# Substitutions in a minibinder against an MmcQ/YjbR family DNA-binding protein

Target, an MmcQ/YjbR family DNA-binding protein: MKKIINSVKSLVDITRFKKPPESLKRNLYAVAEGSFKGEFFVYINENDENMYFLSLPDNIIRKVPKKEFHSGVKENIIEFIEKIPGEIYEICIAQYNKSKTKEDLNRLK

Starting minibinder: MRRRFRSLGFKNRREMREVVYLYIALMFGNEDDEFFKKEREKAKRNPRLKRIFEEYERKLRRR

Folding the sequences together gives this model.
Amino acid sequence: MKKIINSVKSLVDITRFKKPPESLKRNLYAVAEGSFKGEFFVYINENDENMYFLSLPDNIIRKVPKKEFHSGVKENIIEFIEKIPGEIYEICIAQYNKSKTKEDLNRLK
Amino acid sequence: MRRRFRSLGFKNRREMREVVYLYIALMFGNEDDEFFKKEREKAKRNPRLKRIFEEYERKLRRR
């Protein structure tokens, strides 16, 4: 019985990501208030509960619950700046994927 | 009219946007990347961007 293997697969599946909606691709935001004030978010992807961003300038991954994100936008705590050009967006995705790969490898330990 | 970029210390929206693109270029691009070269030239023309670029170069030269 491979119970341990199934448990690891379950943990990986909990981070399963949905195809990003076109309305969110390449979106750049500024965070004007709160714990992330002064950071700039590039939307990358999401799952059922959370949105995932590359945060600049520190190049870290920020997990934000969808409710908090949408509330932040509604209250002008998070401000949409623009859709960034595709070439620039690909650079951001590449950095995000590097960080995600490290996280995935750590989970297998 | 509300101007969120001012609460973040930016002069206007264009400056904020240019700062963000400079961040992306400096952290992800290499010296031969066309995106990096373009943002580097823009930084020479704006005092705030120039300070950010110079600060980054000092960090690269630290041992």

All structures and binding effects here are model predictions, and experiments might show otherwise.

## The binder's first and second helices

The first design introduces R4S, F10N and V20T into the starting sequence, the initial template, and is predicted to bind far less strongly. In the template, binder Arg4 lies against target Ala32, Asn76 and Glu79 and hydrogen-bonds to the target backbone at Glu75 and Asn76. Binder Phe10 and Val20 both meet target Phe40, and Val20 also reaches target Leu28. The variant cannot be placed reliably on the target. Smaller or more polar side chains probably cover these surfaces poorly, although the individual effects cannot be separated.

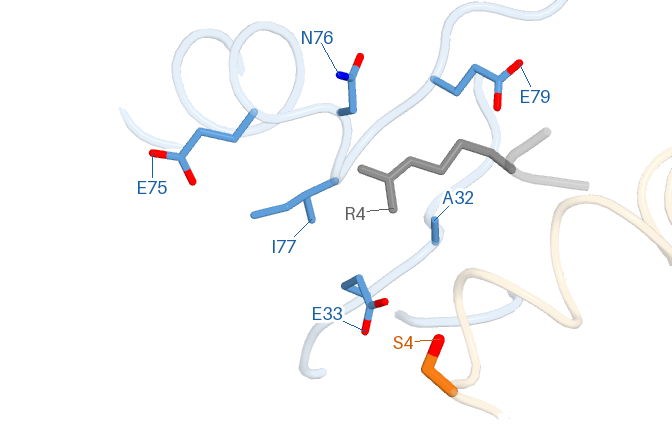
R4S overlaid on the template's pose, with the old side chain gray, the new one orange and target residues, including Ala32, Asn76 and Glu79, blue. The close-ups each come from a single predicted structure, whose polar contacts are dashed; the text counts only contacts that most of the models share.

The binder bearing R13E, R17Q and Y21R is predicted to underperform the template by a wide margin. In the template, binder Arg13 and Arg17 form salt bridges with target Glu79 and Glu82, respectively, while binder Tyr21 hydrogen-bonds to Glu82 and rests on target Ile84, Pro85 and Ile88. No dependable complex emerges, plausibly because the substitutions both spoil the charge pairing and put a charge on a nonpolar patch.

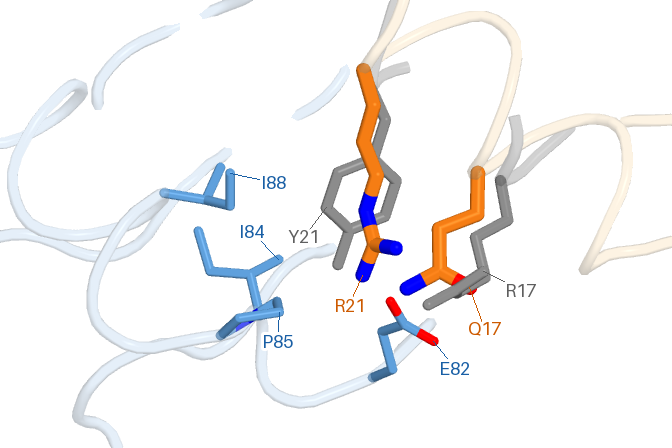
Y21R and R17Q overlaid on the template's pose beside target Glu82, Ile84, Pro85 and Ile88.

In brief, the prediction for R4H with Y21N is much worse binding. The variant has no well-defined position on the target. Histidine may be too short for the backbone hydrogen bonds of binder Arg4, and asparagine lacks the ring that binder Tyr21 lays over target Pro85 and Ile88.

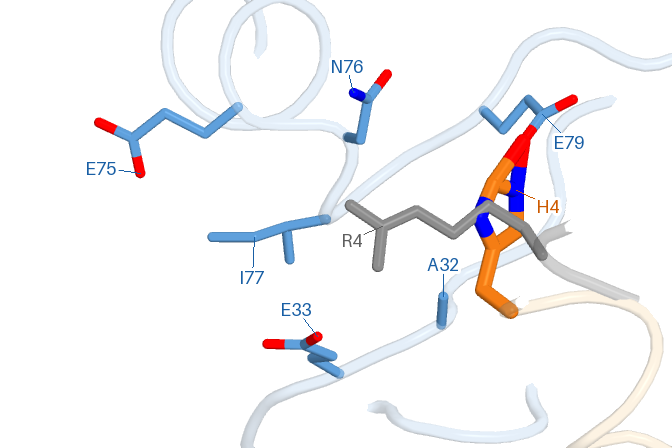
R4H with target Ala32, Glu75, Asn76 and Glu79.

In the design with R4T and I24N, the modelled hold on the target is far weaker. Binder Ile24 sits among target Leu56, Ile88, Ile91 and Cys92 in the template, whereas the variant's placement is uncertain. Burying an amide in this nonpolar pocket is probably costly, though the loss of binder Arg4 may also contribute.

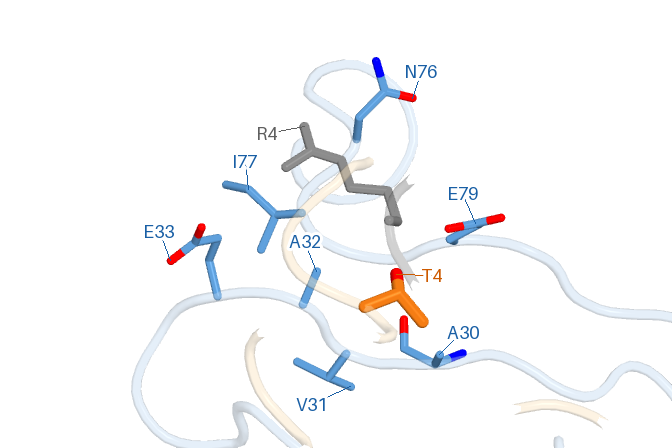
R4T overlaid on the template's pose near target Ala32, Glu33, Asn76 and Glu79.

On this prediction, V19Y would make binding much weaker. Binder Val19 makes no persistent contact with the target, and the variant yields no trustworthy complex, so the contacts do not explain the result.

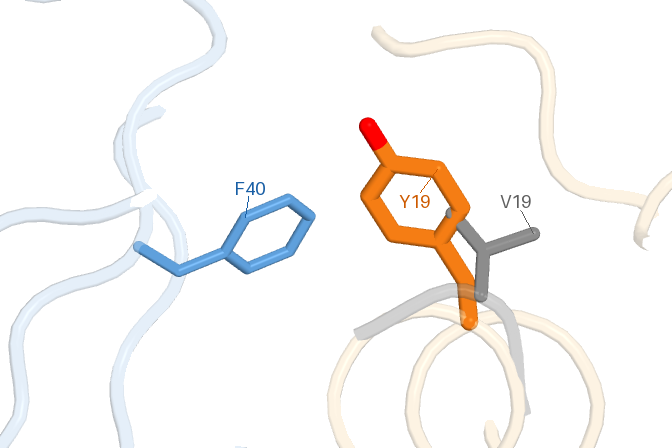
V19Y beside target Phe40.

## The target's nonpolar pocket and its surroundings

Binding is next assessed for L8K with I24M, and the design is predicted to bind less strongly than the template. Binder Leu8 touches target Ala32 and Lys37, but lysine keeps only the latter contact. Binder Met24 retains target Leu56 and Cys92 while losing Ile88 and Ile91. The binder also shifts, bringing its Phe36 onto target Ile88 and taking its Phe35 off target Ile91. Flexible methionine may fill the pocket less well than branched isoleucine, although neither substitution is tested alone.

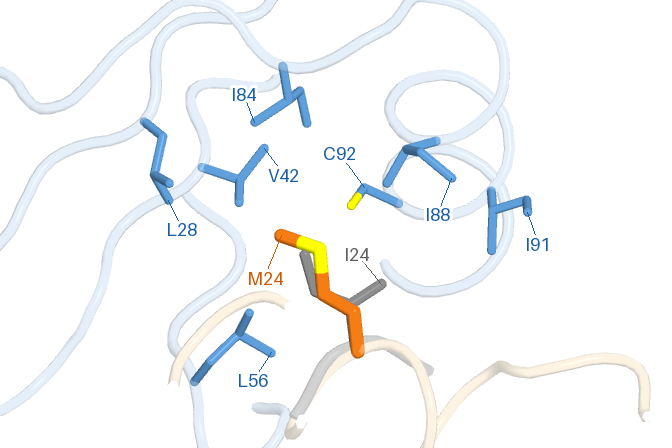
I24M among target Leu56, Ile88, Ile91 and Cys92.

The binder bearing I24Q and F35A falls far short of the template in predicted binding. Binder Ile24 and Phe35, the latter on the third helix, both cover target Ile88 and Ile91 in the template. No reliable arrangement is found for the variant, consistent with a polar amide and a small methyl group being poor replacements for that hydrophobic cover.

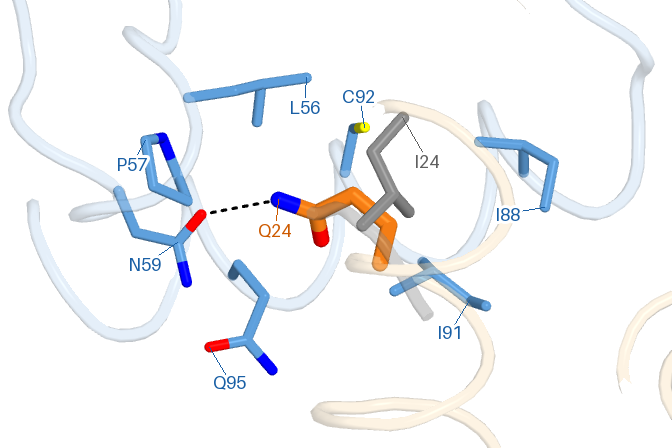
I24Q with target Leu56, Ile88, Ile91 and Cys92.

For L8F, I24A and M27Q together, the computed verdict is far worse. In the template, binder Leu8 meets target Ala32 and Lys37, binder Ile24 fills the pocket, and binder Met27 touches target Asn59. The new contacts cannot be assigned with confidence. Alanine could leave the pocket partly empty, but the other substitutions may share responsibility.

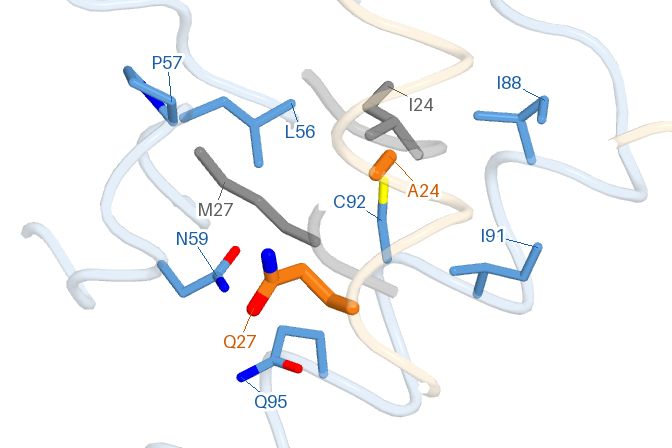
M27Q and I24A near target Leu56, Asn59, Ile91 and Gln95.

With R17H and Y23M, the binder's predicted hold on the target is much weaker. Histidine, mostly uncharged at neutral pH, is unlikely to preserve the salt bridge from binder Arg17 to target Glu82. Methionine removes the ring that binder Tyr23 sets against target Phe40 and Pro57. Either loss could matter, and the variant's geometry is too uncertain to distinguish them.

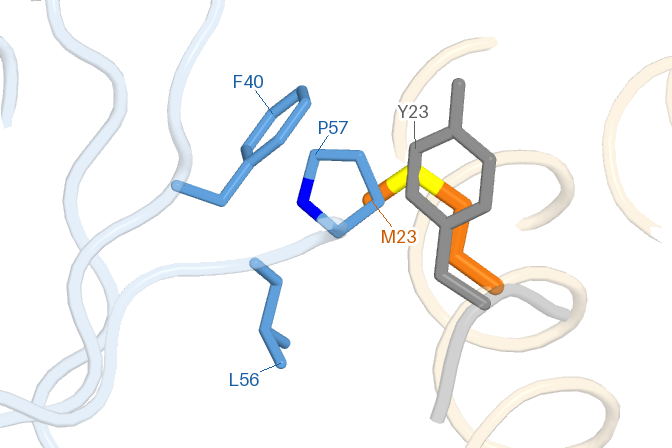
Y23M beside target Phe40, Leu56 and Pro57.

By the same calculation, E18L would weaken binding greatly. Binder Glu18 has no lasting contact with the target, and the variant has no convincing bound position. The contacts offer no explanation, though an effect on the binder's own structure is possible.

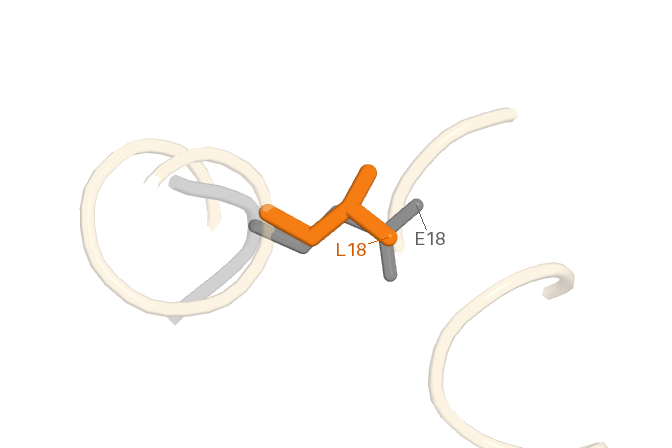
E18L, with no target residue near enough to be drawn.

When binding is assessed for Y23H with F28Q, the design is predicted to bind more strongly than the template. Binder His23 keeps the tyrosine's contact with target Pro57 but gives up target Phe40, while binder Gln28 touches target Ile91 as the phenylalanine did. Neither gains a partner, so the contacts do not account for the improvement. Smaller polar side chains may suit the rim of the nonpolar patch. Both substitutions are carried forward in the new template.

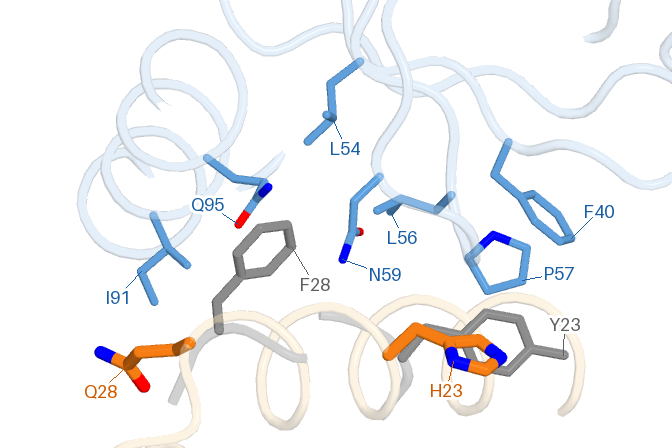
Y23H and F28Q with target Phe40, Pro57 and Ile91.

The binder bearing M27Q is expected to underperform this template severely. Binder Met27 now lies against target Leu54, Asn59, Ile91 and Gln95, whereas the glutamine variant cannot be positioned with any certainty. Glutamine has similar reach but a polar tip, which suggests that this particular template relies on nonpolar contact with target Leu54 and Ile91.

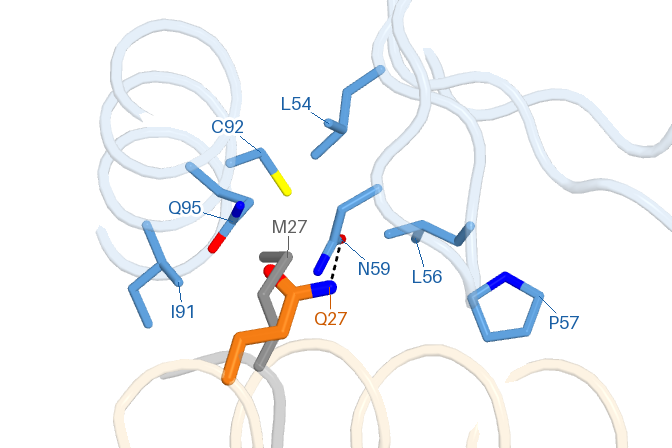
M27Q among target Leu54, Asn59, Ile91 and Gln95.

## The target's loops and acidic strand

Summed up in a word, the predicted binding with R4V is better. In the template, binder Arg4 touches target Ala32, Asn76 and Glu79, forms a salt bridge with target Glu33 and hydrogen-bonds to the Asn76 backbone. Valine keeps only the contacts with Ala32 and Glu79. The arginine's polar interactions may not repay the cost of ordering and desolvating a long side chain. Earlier substitutions at this position all came with other changes, so they do not show that arginine is required. R4V joins the template.

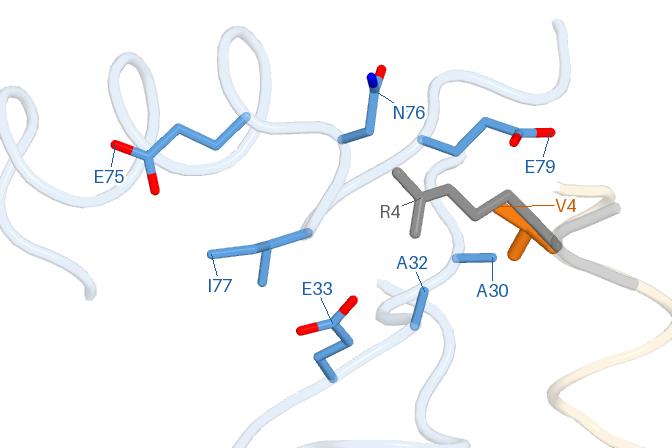
R4V near target Ala32, Glu33, Asn76 and Glu79.

In the design with R17K and Y21K, the computed hold on the target is weaker. Binder Lys17 preserves the salt bridge to target Glu82 and adds contact with target Ile81. Binder Lys21, however, keeps neither the tyrosine's hydrogen bond to Glu82 nor its packing against target Pro85 and Ile88. Binder Ile24 and Met27 also lose target Ile91, and Met27 loses target Leu54. Removal of the tyrosine is the likelier cause, although it is not isolated.

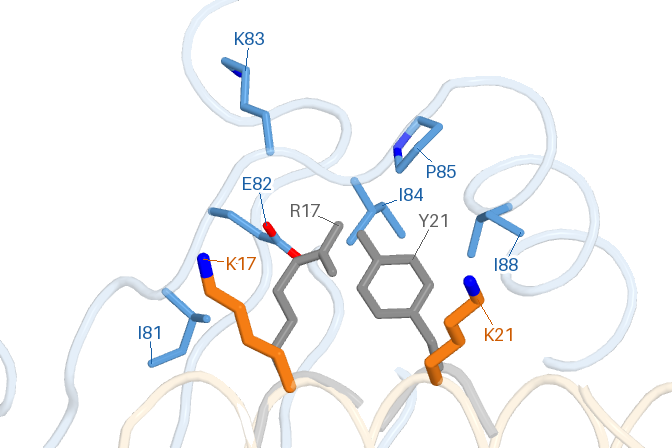
Y21K and R17K beside target Ile81, Glu82, Pro85 and Ile88.

On this prediction, R6E, S7R and V19Y together would make binding stronger. Binder Ser7 only grazes target Ala32 and Lys37, whereas arginine forms a salt bridge with target Glu33 and hydrogen-bonds to the backbone of target Asn76, interactions once supplied by binder Arg4. Binder Tyr19 gains contact with target Phe40, and binder position 6 has no stable partner before or after. Binder Arg13 meanwhile loses its salt bridge to target Glu79 and its hydrogen bond to the backbone of target Phe80. V19Y alone is strongly unfavorable in the starting sequence, so its effect appears to depend on the surrounding residues. All three substitutions enter the template, with no individual credit assignable.

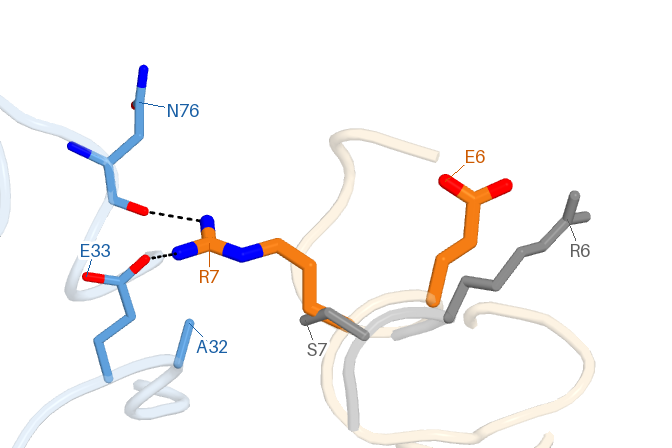
S7R and R6E with target Ala32, Glu33 and Asn76.

Assessed for binding, the design with N12S, R13Y and F35L is predicted to be far weaker than the template. Binder Arg13 rests on target Ile81 and hydrogen-bonds to its backbone, and tyrosine maintains neither interaction. Binder Leu35 retains target Ile88 but loses the phenylalanine's contact with target Ile91. Binder position 12 stays out of regular contact. The losses at positions 13 and 35 may combine, though a change in the binder's loop at position 12 cannot be excluded.

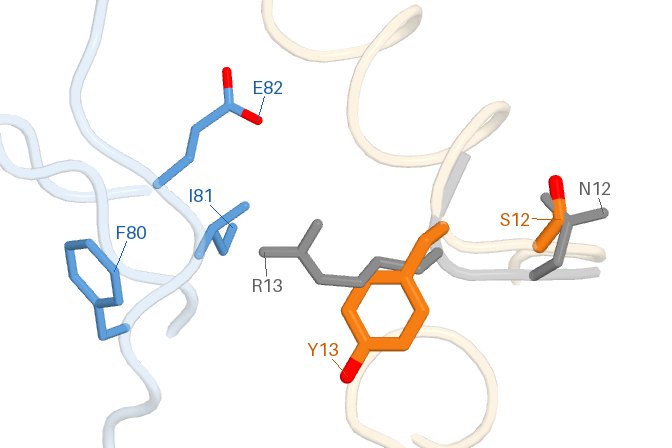
R13Y and N12S near target Phe80, Ile81 and Glu82.

The binder bearing R13F and M27Q is predicted to perform about like the template. Binder Phe13 still touches target Ile81, without the backbone hydrogen bond. Binder Gln27 keeps target Asn59 and Gln95 but loses Leu54, Ile91 and Cys92. Binder Val4 also parts from target Ala32, and binder Tyr21 from target Ile84. The contacts do not explain why these losses are tolerated when M27Q alone is so costly in an earlier template. R13F or the intervening substitutions may compensate. The template is retained.

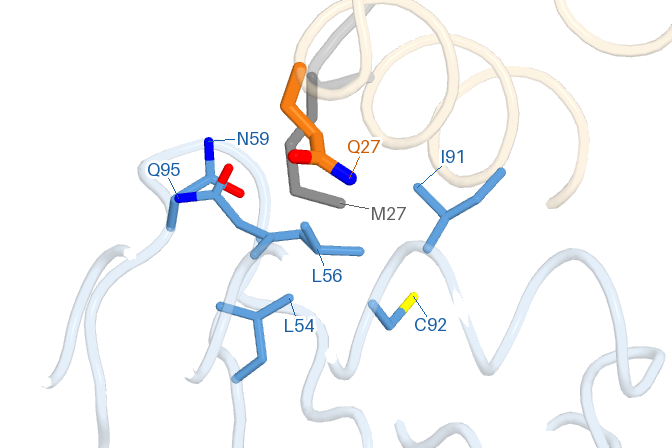
M27Q with target Leu54, Asn59, Ile91, Cys92 and Gln95.

## The whole interface

The best design carries R4V, R6E, S7R, V19Y, Y23H and F28Q. It is predicted to bind far better than the starting minibinder, and its interface is modelled with confidence.

Best design: MRRVFERLGFKNRREMREYVYLHIALMQGNEDDEFFKKEREKAKRNPRLKRIFEEYERKLRRR

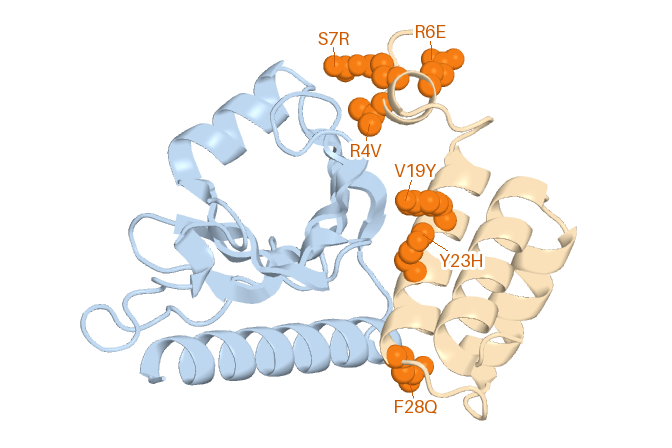
The final complex, with the target pale blue, the binder pale orange and the side chains that differ from the start as orange spheres.

The predictions favor a hydrophobic center built on the binder's second helix. Binder Ile24 fills the pocket of target Leu56, Ile88, Ile91 and Cys92, flanked by binder Met27 and Phe35, while binder Tyr21 combines ring packing with a hydrogen bond to target Glu82. Binder Leu8, Phe10, Met16, Tyr19 and Val20 surround target Phe40 with nonpolar or aromatic surface.

Around this center, the favored binder has a compact valine at position 4, arginines at 7 and 17 to pair with target Glu33 and Glu82, and a side chain at 13 that stays against target Ile81. Histidine at binder position 23 and glutamine at 28 are preferred, as a pair, to larger aromatics.

The predictions disfavor designs that make binder position 24 small or polar, replace Tyr21 or shrink Phe35, although this evidence comes from combined substitutions. E18L is unfavorable even though the original residue has no regular partner on the target, and V19Y and M27Q fare very differently in different sequences, so each is best judged in the design that will carry it.